# A helical minibinder at the loops of a NUDIX hydrolase

One loop arginine stands out on this NUDIX hydrolase from the Patescibacteria group: aromatic, aliphatic and acidic side chains of a 79-residue minibinder all meet it at once. The structures described here, and the direction of every change in binding, come from computation and have not been checked by experiment.

Target sequence: MKKLSRSAPAHLRFAVVASDAVIFMVKGGTLYVRVIPVHRPPHYKNAKAFPGGVLRPEETAEKATHRLIADKGLIDNSHIYLEQLYTFSEVNRDPRGRVVAVAYCAFVPWNALSNKERMDTKEVWWEPAHTLKNLAYDHDEMLRMAIARLRSRVHYTTLISKLMPKEFTLTELEQIYESILEANLDKRNFRKKILKLGILKELPKKKSSGRSRPAKLYSFASPAVSDIEVL

Starting binder: DEEEDINYYKLFKEQQKVLNELLQIKYKGKKSDDDIKRREYLLKKARKILKETRKYLKKKGIKDDLVDAFKYAIKEFAK

A model of the two together, with the target as the first chain:
Amino acid sequence: MKKLSRSAPAHLRFAVVASDAVIFMVKGGTLYVRVIPVHRPPHYKNAKAFPGGVLRPEETAEKATHRLIADKGLIDNSHIYLEQLYTFSEVNRDPRGRVVAVAYCAFVPWNALSNKERMDTKEVWWEPAHTLKNLAYDHDEMLRMAIARLRSRVHYTTLISKLMPKEFTLTELEQIYESILEANLDKRNFRKKILKLGILKELPKKKSSGRSRPAKLYSFASPAVSDIEVL
Amino acid sequence: DEEEDINYYKLFKEQQKVLNELLQIKYKGKKSDDDIKRREYLLKKARKILKETRKYLKKKGIKDDLVDAFKYAIKEFAK
């Protein structure tokens, strides 16, 4: 008995679609990503990966990513801003079989996280993004690409607003940029440029920090991410 | 056991081959009696592989949602 008829489309192959989320947060001058353990011997023994999984039949990639951030990343979706990164489709990227991964970048402000979400556990934790390596699958390349994308996006858009509280000082904004870029900015030039762009709104109140002079508070003028060269 | 772990990945690879052939039969223009019999055989084989894979995962305490993707595919091919 033949396995296939000569008229069958022999090139057709079954593939699974998955999504993975690179979840960024900035704390204390360091850019962090959310990490989970992977234990799937013999290929992955006590390995690390980004939160992810297969799409359900009823889900778009975006819906699946939101579910997986909640279920695997243990982050409340109400504070997540999501952008698609890239489709990782190398044939042998997953040793289990043919898996195509639609990767997303996710952004959450540190101050929006609950105490539980800030804590590291055996099931999920935060790692410094710029030094993280030896991830499962193709996640090292995914991380490199995600960081490069984030650097470009904060340079040419107001995406950084998704890593910020709604109200902030210029010093706080500068510090977030420096954490992402791993570079010191000229404070005078940065402040001159950012204020000239008209993307910030000065608020009628100031932030008190005890002994020092109150600092002016700002917000972004628009809730939407805008295309503008900020740096 | 390392050999048992290697066999687990072989189950995934064999399942992929079964699903590939089911897909090719589904999109064949004209189906012979042999194609119909082959389809039924492959569906039974796919269900058996799925059952074996789930037994291994339960024994090892491993969660792996690729098994759920295979379950959904088998259900669709059975329609």
């Amino acid at each position: 008995m033949k396995k296939l008829s000569r008229s069958a489309p022999a090139h057709l192959r079954f593939a699974v679609v998955a999504s993975d989320a690179v979840i960024f947060m900035v704390k204390g001058g360091t850019l962090y990503v959310r990490v989970i353990p992977v234990h799937r011997p013999p290929h992955y023994k006590n390995a690390k990966a980004f939160p992810g999984g297969v799409l359900r039949p009823e889900e778009t990639a975006e819906k699946a990513t939101h579910r997986l951030i909640a279920d695997k990343g243990l982050i409340d979706n109400s504070h997540i801003y999501l952008e698609q990164l890239y489709t990782f489709s190398e044939v042998n990227r997953d040793p289990r079989g043919r898996v195509v991964a639609v990767a997303y970048c996710a952004f959450v402000p540190w101050n929006a996280l609950s105490n539980k979400e800030r804590m590291d556990t055996k099931e999920v934790w935060w790692e410094p993004a710029h030094t993280l390596k030896n991830l499962a699958y193709d996640h090292d390349e995914m991380l490199r690409m995600a960081i490069a994308r984030l650097r470009s996006r904060v340079h040419y858009t107001t995406l950084i607003s998704k890593l910020m509280p709604k109200e902030f000082t210029l010093t706080e904004l500068e510090q977030i940029y420096e954490s992402i870029l791993e570079a010191n900015l000229d404070k005078r030039n940065f402040r001159k440029k950012i204020l000239k762009l008209g993307i910030l709104k000065e608020l009628p109140k100031k932030k008190s920090s005890g002994r020092s002079r109150p600092a002016k508070l700002y917000s972004f003028a628009s809730p939407a991410v805008s295309d503008i060269e900020v740096l | 056991d390392e050999e048992e772990d290697i066999n687990y990945y072989k189950l995934f690879k064999e399942q992929q081959k079964v699903l590939n052939e089911l897909l090719q039969i589904k999109y064949k223009g004209k189906k012979s009696d042999d194609d119909i019999k082959r389809r039924e055989y492959l569906l039974k084989k796919a269900r058996k592989i799925l059952k074996e894979t789930r037994k291994y995962l339960k024994k090892k305490g491993i969660k792996d949602d690729l098994v759920d993707a295979f379950k959904y595919a088998i259900k669709e091919f059975a329609k």

That arginine is target Arg96, surrounded by binder Tyr9, Phe12, Asp64 and Leu66. Nearby, target Phe14 rests against binder Leu19 from helix 1 and Phe70 and Ala73 from helix 3. Each variant is made from, and compared with, the best design so far, called the baseline.

## Around Arg96 and Phe14

L66E, in helix 3, scores far below the starting baseline. Leucine lies against target Val16 and Arg96, whereas the glutamate variant cannot be placed reliably on the target. The cost of burying a carboxylate beside valine probably outweighs any attraction to the arginine.

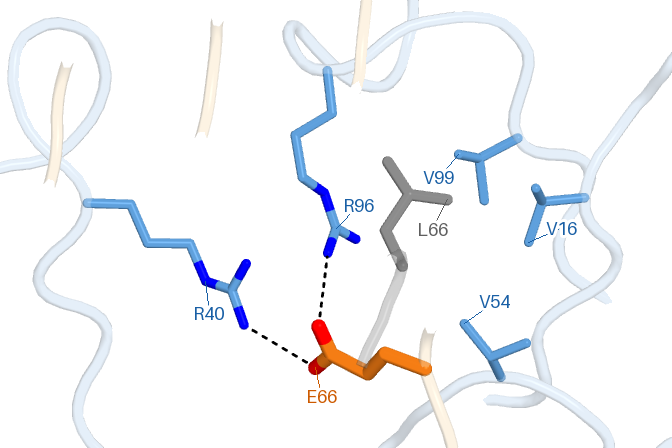
L66E is shown with the old side chain gray, the new one orange, and target residues including Val16 and Arg96 blue. In every panel, a dashed line is a polar contact in that particular model; some don't hold up in repeat predictions, and the text doesn't count them.

The pair N20R and D64E is strongly disfavored by the calculation. Binder Asn20 touches target Arg13 and hydrogen-bonds to the Phe14 backbone, while binder Asp64, in a loop, forms salt bridges with target Arg40 and Arg96. No dependable complex emerges for the variant. Repulsion between arginines or an overlong acid could be responsible.

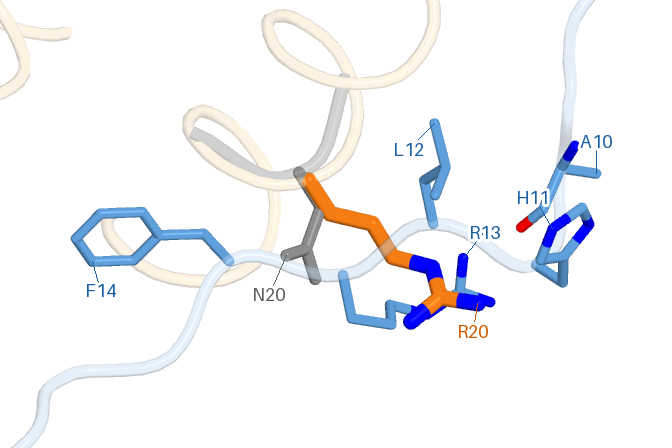
N20R is laid onto the earlier design's pose beside target Arg13 and Phe14.

With E21A and I62E, computed binding goes down. Binder position 21 has no lasting target contact in either form. Loop residue Ile62 grazes target His39 and Pro41; glutamate grazes only His39, and binder Tyr9 picks up Pro41. These marginal contacts do not explain the loss.

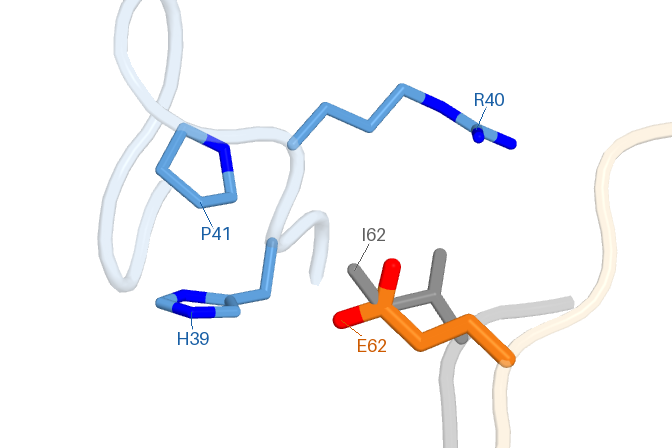
I62E appears with target His39, Arg40 and Pro41.

## Along helix 1

Y9Q with Y27M scores level with the baseline and is not kept. Binder Tyr9 hydrogen-bonds to the target Arg40 backbone and touches Pro42, His43, Pro95 and Arg96. Glutamine retains only Pro42 and His43, hydrogen-bonding to the latter, while Met27 takes over Tyr27's contact with target Leu12. New contacts elsewhere, with target Phe14 and Val99, may offset the losses.

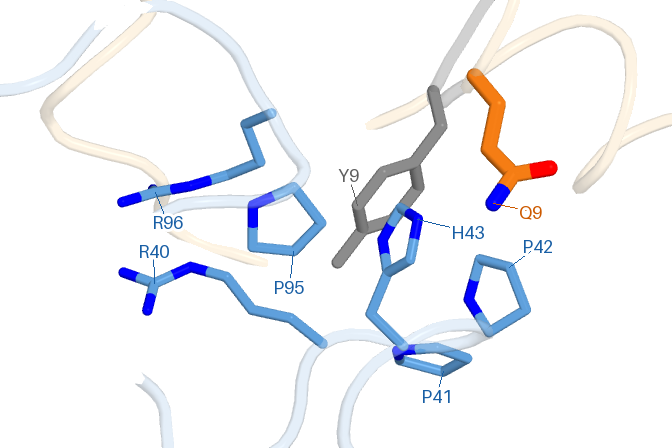
Y9Q is drawn among target Arg40, Pro42, His43, Pro95 and Arg96.

Combining F12L and Q24E leaves computed binding about the same, so the baseline stands. Leucine meets target Arg96 as phenylalanine does, although binder Asp64 loses its packing against that arginine. Glu24 keeps target Pro9 but gives up glutamine's contact with Ala10 and its hydrogen bonds to the target Ala10 and Leu12 backbones.

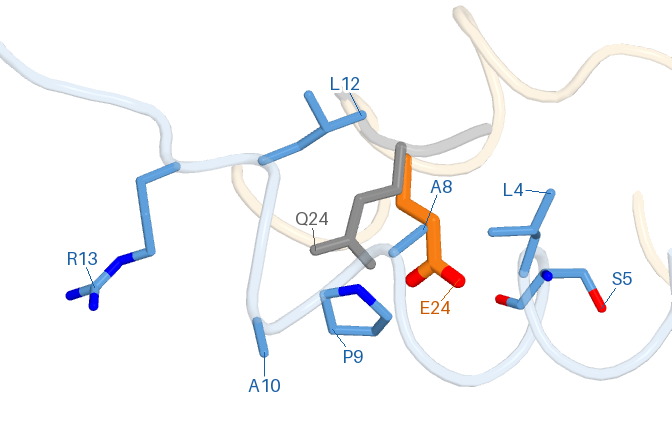
Q24E is shown near target Pro9, Ala10 and Leu12.

L19I plus E21D is computed to be neutral and is set aside. Isoleucine, like leucine, offers a nonpolar surface to target Phe14, and binder position 21 still makes no steady contact. Binder Gln24 loses its hydrogen bond to target Leu12 at no evident cost.

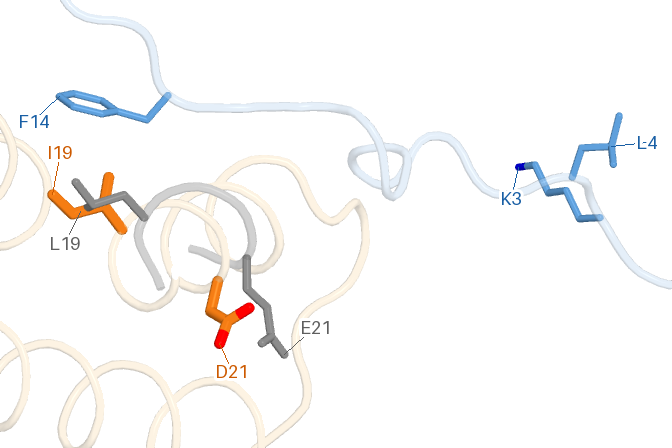
L19I and E21D appear with target Lys3, Leu4 and Phe14.

## The central contacts and the Pro9 edge

Computed binding falls sharply with L19E and D64V. The variant has no credible bound arrangement, and either mutation could be the cause. One puts a charge where binder Leu19 covers the target Phe14 ring; the other removes the charge that pairs with target Arg40 and Arg96.

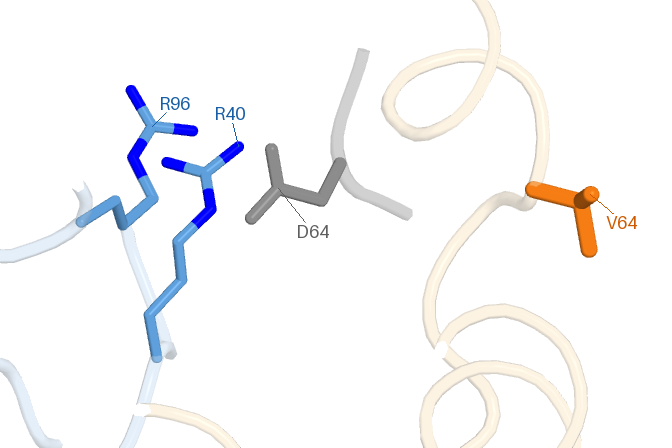
D64V is superimposed on the earlier design's pose, with target Arg40 and Arg96.

Q24R with L66M scores above the baseline, and both mutations are carried forward. Arg24 only brushes target Ala8, Pro9 and Leu12, without glutamine's backbone hydrogen bonds. Met66 preserves leucine's contacts with target Val16 and Arg96 and also reaches Val99. A longer, flexible nonpolar chain may fill this space better, although the pair does not isolate its effect.

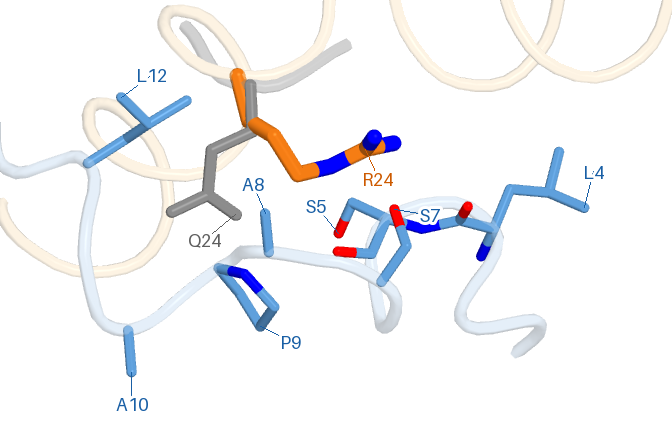
Q24R is drawn beside target Ala8, Pro9, Ala10 and Leu12.

R24Q and K63E together make no appreciable difference to the calculation, and neither is adopted. Glutamine regains contact with target Ala10 and a hydrogen bond to the Leu12 backbone. Binder residue 63 bonds to target Arg40 through its own backbone, which works with either side chain. The tie hints that Met66 accounts for the preceding gain.

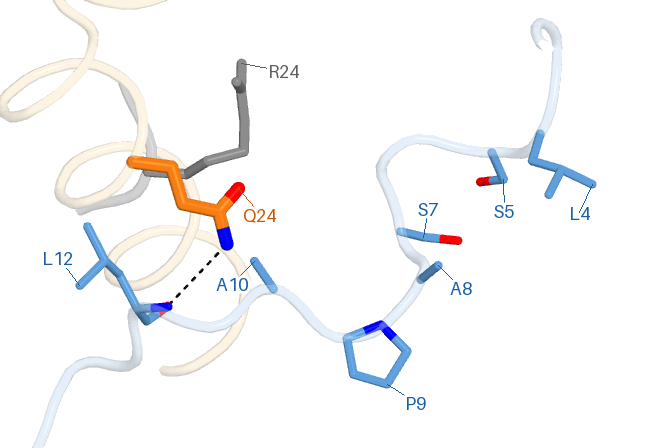
R24Q appears alongside target Pro9, Ala10 and Leu12.

## Around Pro57, Arg13 and Val54

The variant carrying L19Y and Y72N scores on a par with the baseline and is not retained. Tyr19 still lies against target Phe14, while Asn72 keeps target Pro57 but loses Arg56. Binder Gln16 trades a hydrogen bond to the target Phe14 backbone for one to the Arg96 backbone, and binder Met66 leaves target Val99. That last contact may therefore be dispensable, or compensated here.

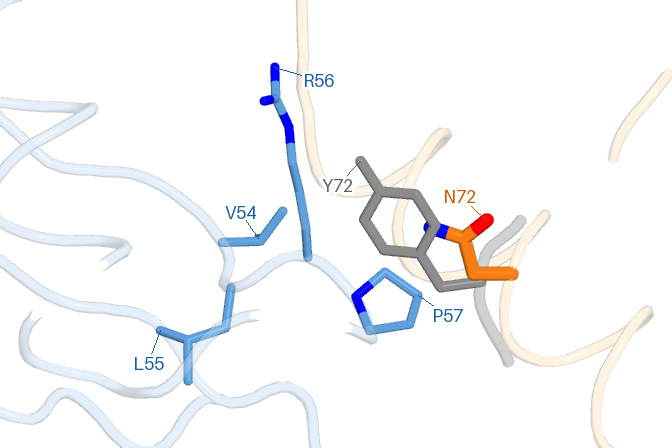
Y72N is shown with target Val54, Arg56 and Pro57.

N20D with K30N is favored by the calculation and becomes the baseline. Asp20 preserves asparagine's contact with target Arg13 and its hydrogen bond to the Phe14 backbone, and adds a salt bridge to Arg13. Binder Gln16 and Lys28 also gain contacts with target Gly97 and Ser7, respectively. Binder loop residue 30 has no steady partner before or after, so the likelier source of the gain is a complementary charge at position 20, added with little change of shape.

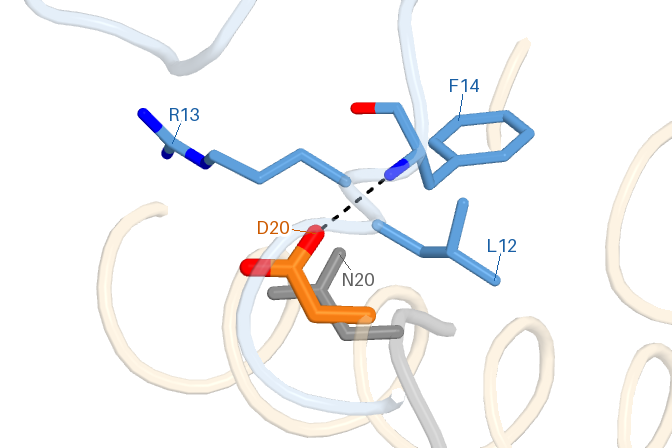
N20D is drawn next to target Leu12, Arg13 and Phe14.

Pairing L19F with D65W is computed to be unfavorable. Phe19 maintains the contact with target Phe14. In helix 3, Asp65 sits against target Gly53 and Val54 and hydrogen-bonds to the Val54 backbone. Tryptophan spreads farther, onto Ala18, Arg96 and Val99, but forfeits that bond, and binder Gln16 loses packing against target Gly97 and Arg98. The added surface may not repay the lost polar interaction.

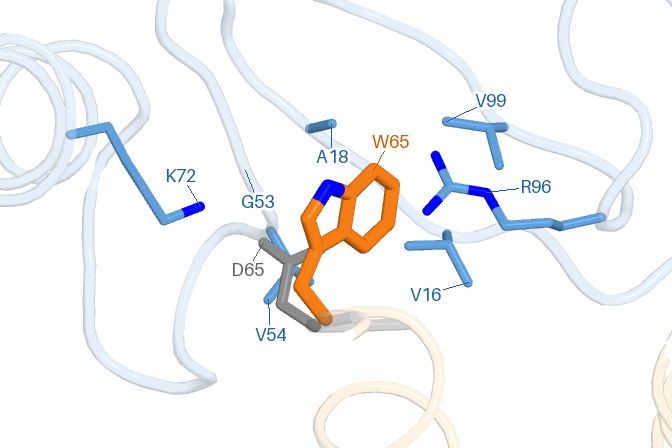
D65W appears among target Ala18, Gly53, Val54, Arg96 and Val99.

## The flanks of Arg96

With F12L alone, computed binding goes up, and the mutation joins the baseline. Leucine still touches target Arg96, which now forms a salt bridge with binder Asp65, and binder Met66 gains target Gly97. Binder Asp64 and Ala69 lose packing against target Arg96 and Val54, respectively. The smaller side chain may let the arginine settle between the two acids. Its earlier neutral showing could reflect the accompanying Q24E or the different baseline.

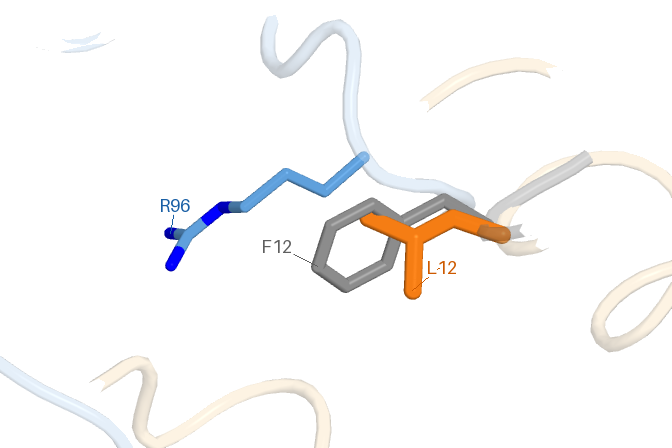
F12L is shown beside target Arg96.

D5R with L12I scores far below the baseline. The mutated residues keep their respective target partners, Pro41 and Arg96. However, binder Tyr9 loses target Arg96 and binder Asp65 loses target Gly53, while binder Lys28 gains target Ala8. Added positive charge near an arginine-rich site, or isoleucine's branching close to the helix backbone, may contribute, but the contacts do not account for so large a drop.

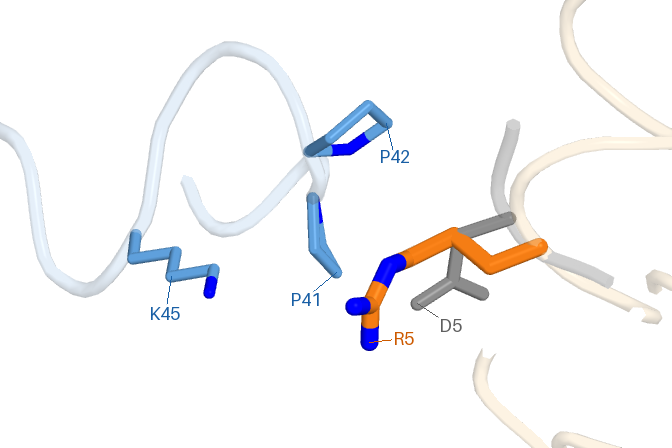
D5R is drawn with target Pro41, Pro42 and Lys45.

The calculation disfavors L12D combined with Y27F. Phe27 meets target Leu12 just as tyrosine does. Binder Asp12 touches target Arg96 without forming a salt bridge. Binder Tyr9 and Met66 lose target Arg96 and Gly97, respectively, though new contacts appear at target Pro41 and Pro42. This flank of the arginine seems to prefer a nonpolar neighbor.

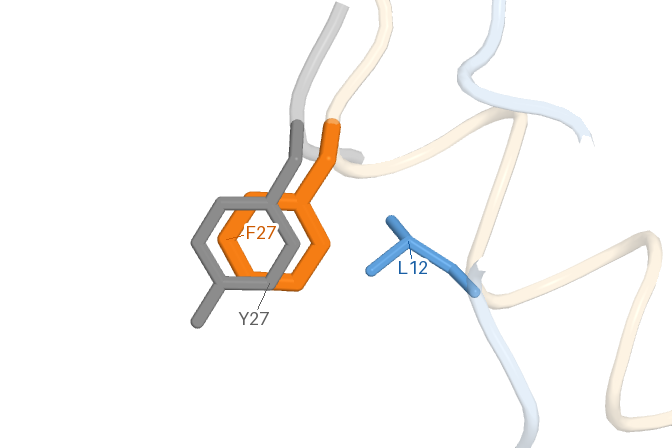
Y27F appears next to target Leu12.

D65M on its own lowers computed binding. Methionine keeps target Gly53 and Val54 and lies against Ala18, Arg96 and Val99, but it loses both the Val54 backbone hydrogen bond and the Arg96 salt bridge. Binder Tyr72 also leaves target Pro57. As with tryptophan, broader contact appears to be a poor exchange for a well-placed carboxylate.

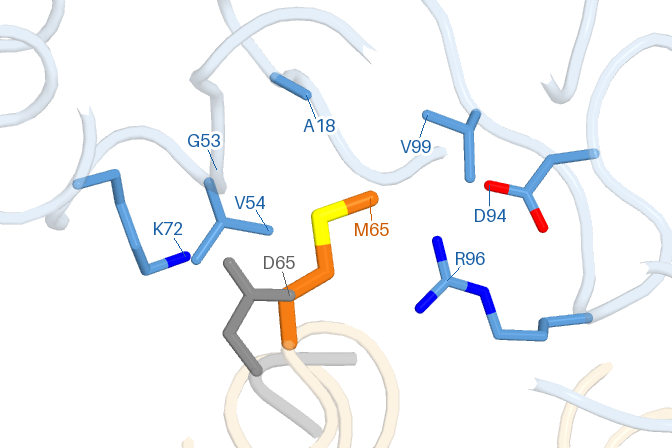
D65M is shown among target Ala18, Gly53, Val54, Arg96 and Val99.

## The whole interface

The best design carries F12L, N20D, Q24R, K30N and L66M. It scores far above the start, and its interface is predicted with confidence. In this model, binder Arg24 hydrogen-bonds to the target Ala10 and Leu12 backbones, as the original glutamine does.

Final binder: DEEEDINYYKLLKEQQKVLDELLRIKYKGNKSDDDIKRREYLLKKARKILKETRKYLKKKGIKDDMVDAFKYAIKEFAK

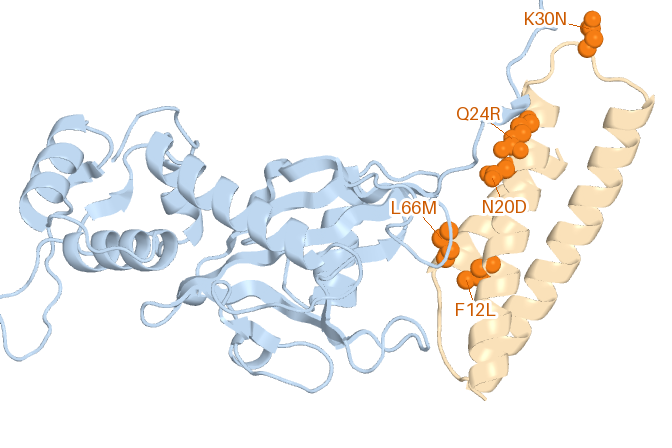
The final complex has the target in pale blue and the binder in pale orange, with side chains that differ from the start as orange spheres.

The predictions favor a binder that answers the target's arginines with precisely placed acids: Asp20 for target Arg13, Asp64 for Arg40 and Arg96, and Asp65 for Arg96 and the Val54 backbone. They also favor nonpolar neighbors for Arg96, namely leucine at binder position 12 and probably methionine at 66. Binder Leu19, Phe70, Ala73 and Phe77 cover the target Phe14 ring, while binder Gln16 and Asp20 hold its backbone. Binder positions 9, 24, 27 and 72 appear more tolerant, and position 19 accepts isoleucine or tyrosine.

The calculations argue against an acid at binder position 66 and against bulky nonpolar residues at 65. On the less certain evidence of paired mutations, they also discourage acids at 12, 19 or 62, isoleucine at 12, arginine at 5 or 20, and replacing Asp64.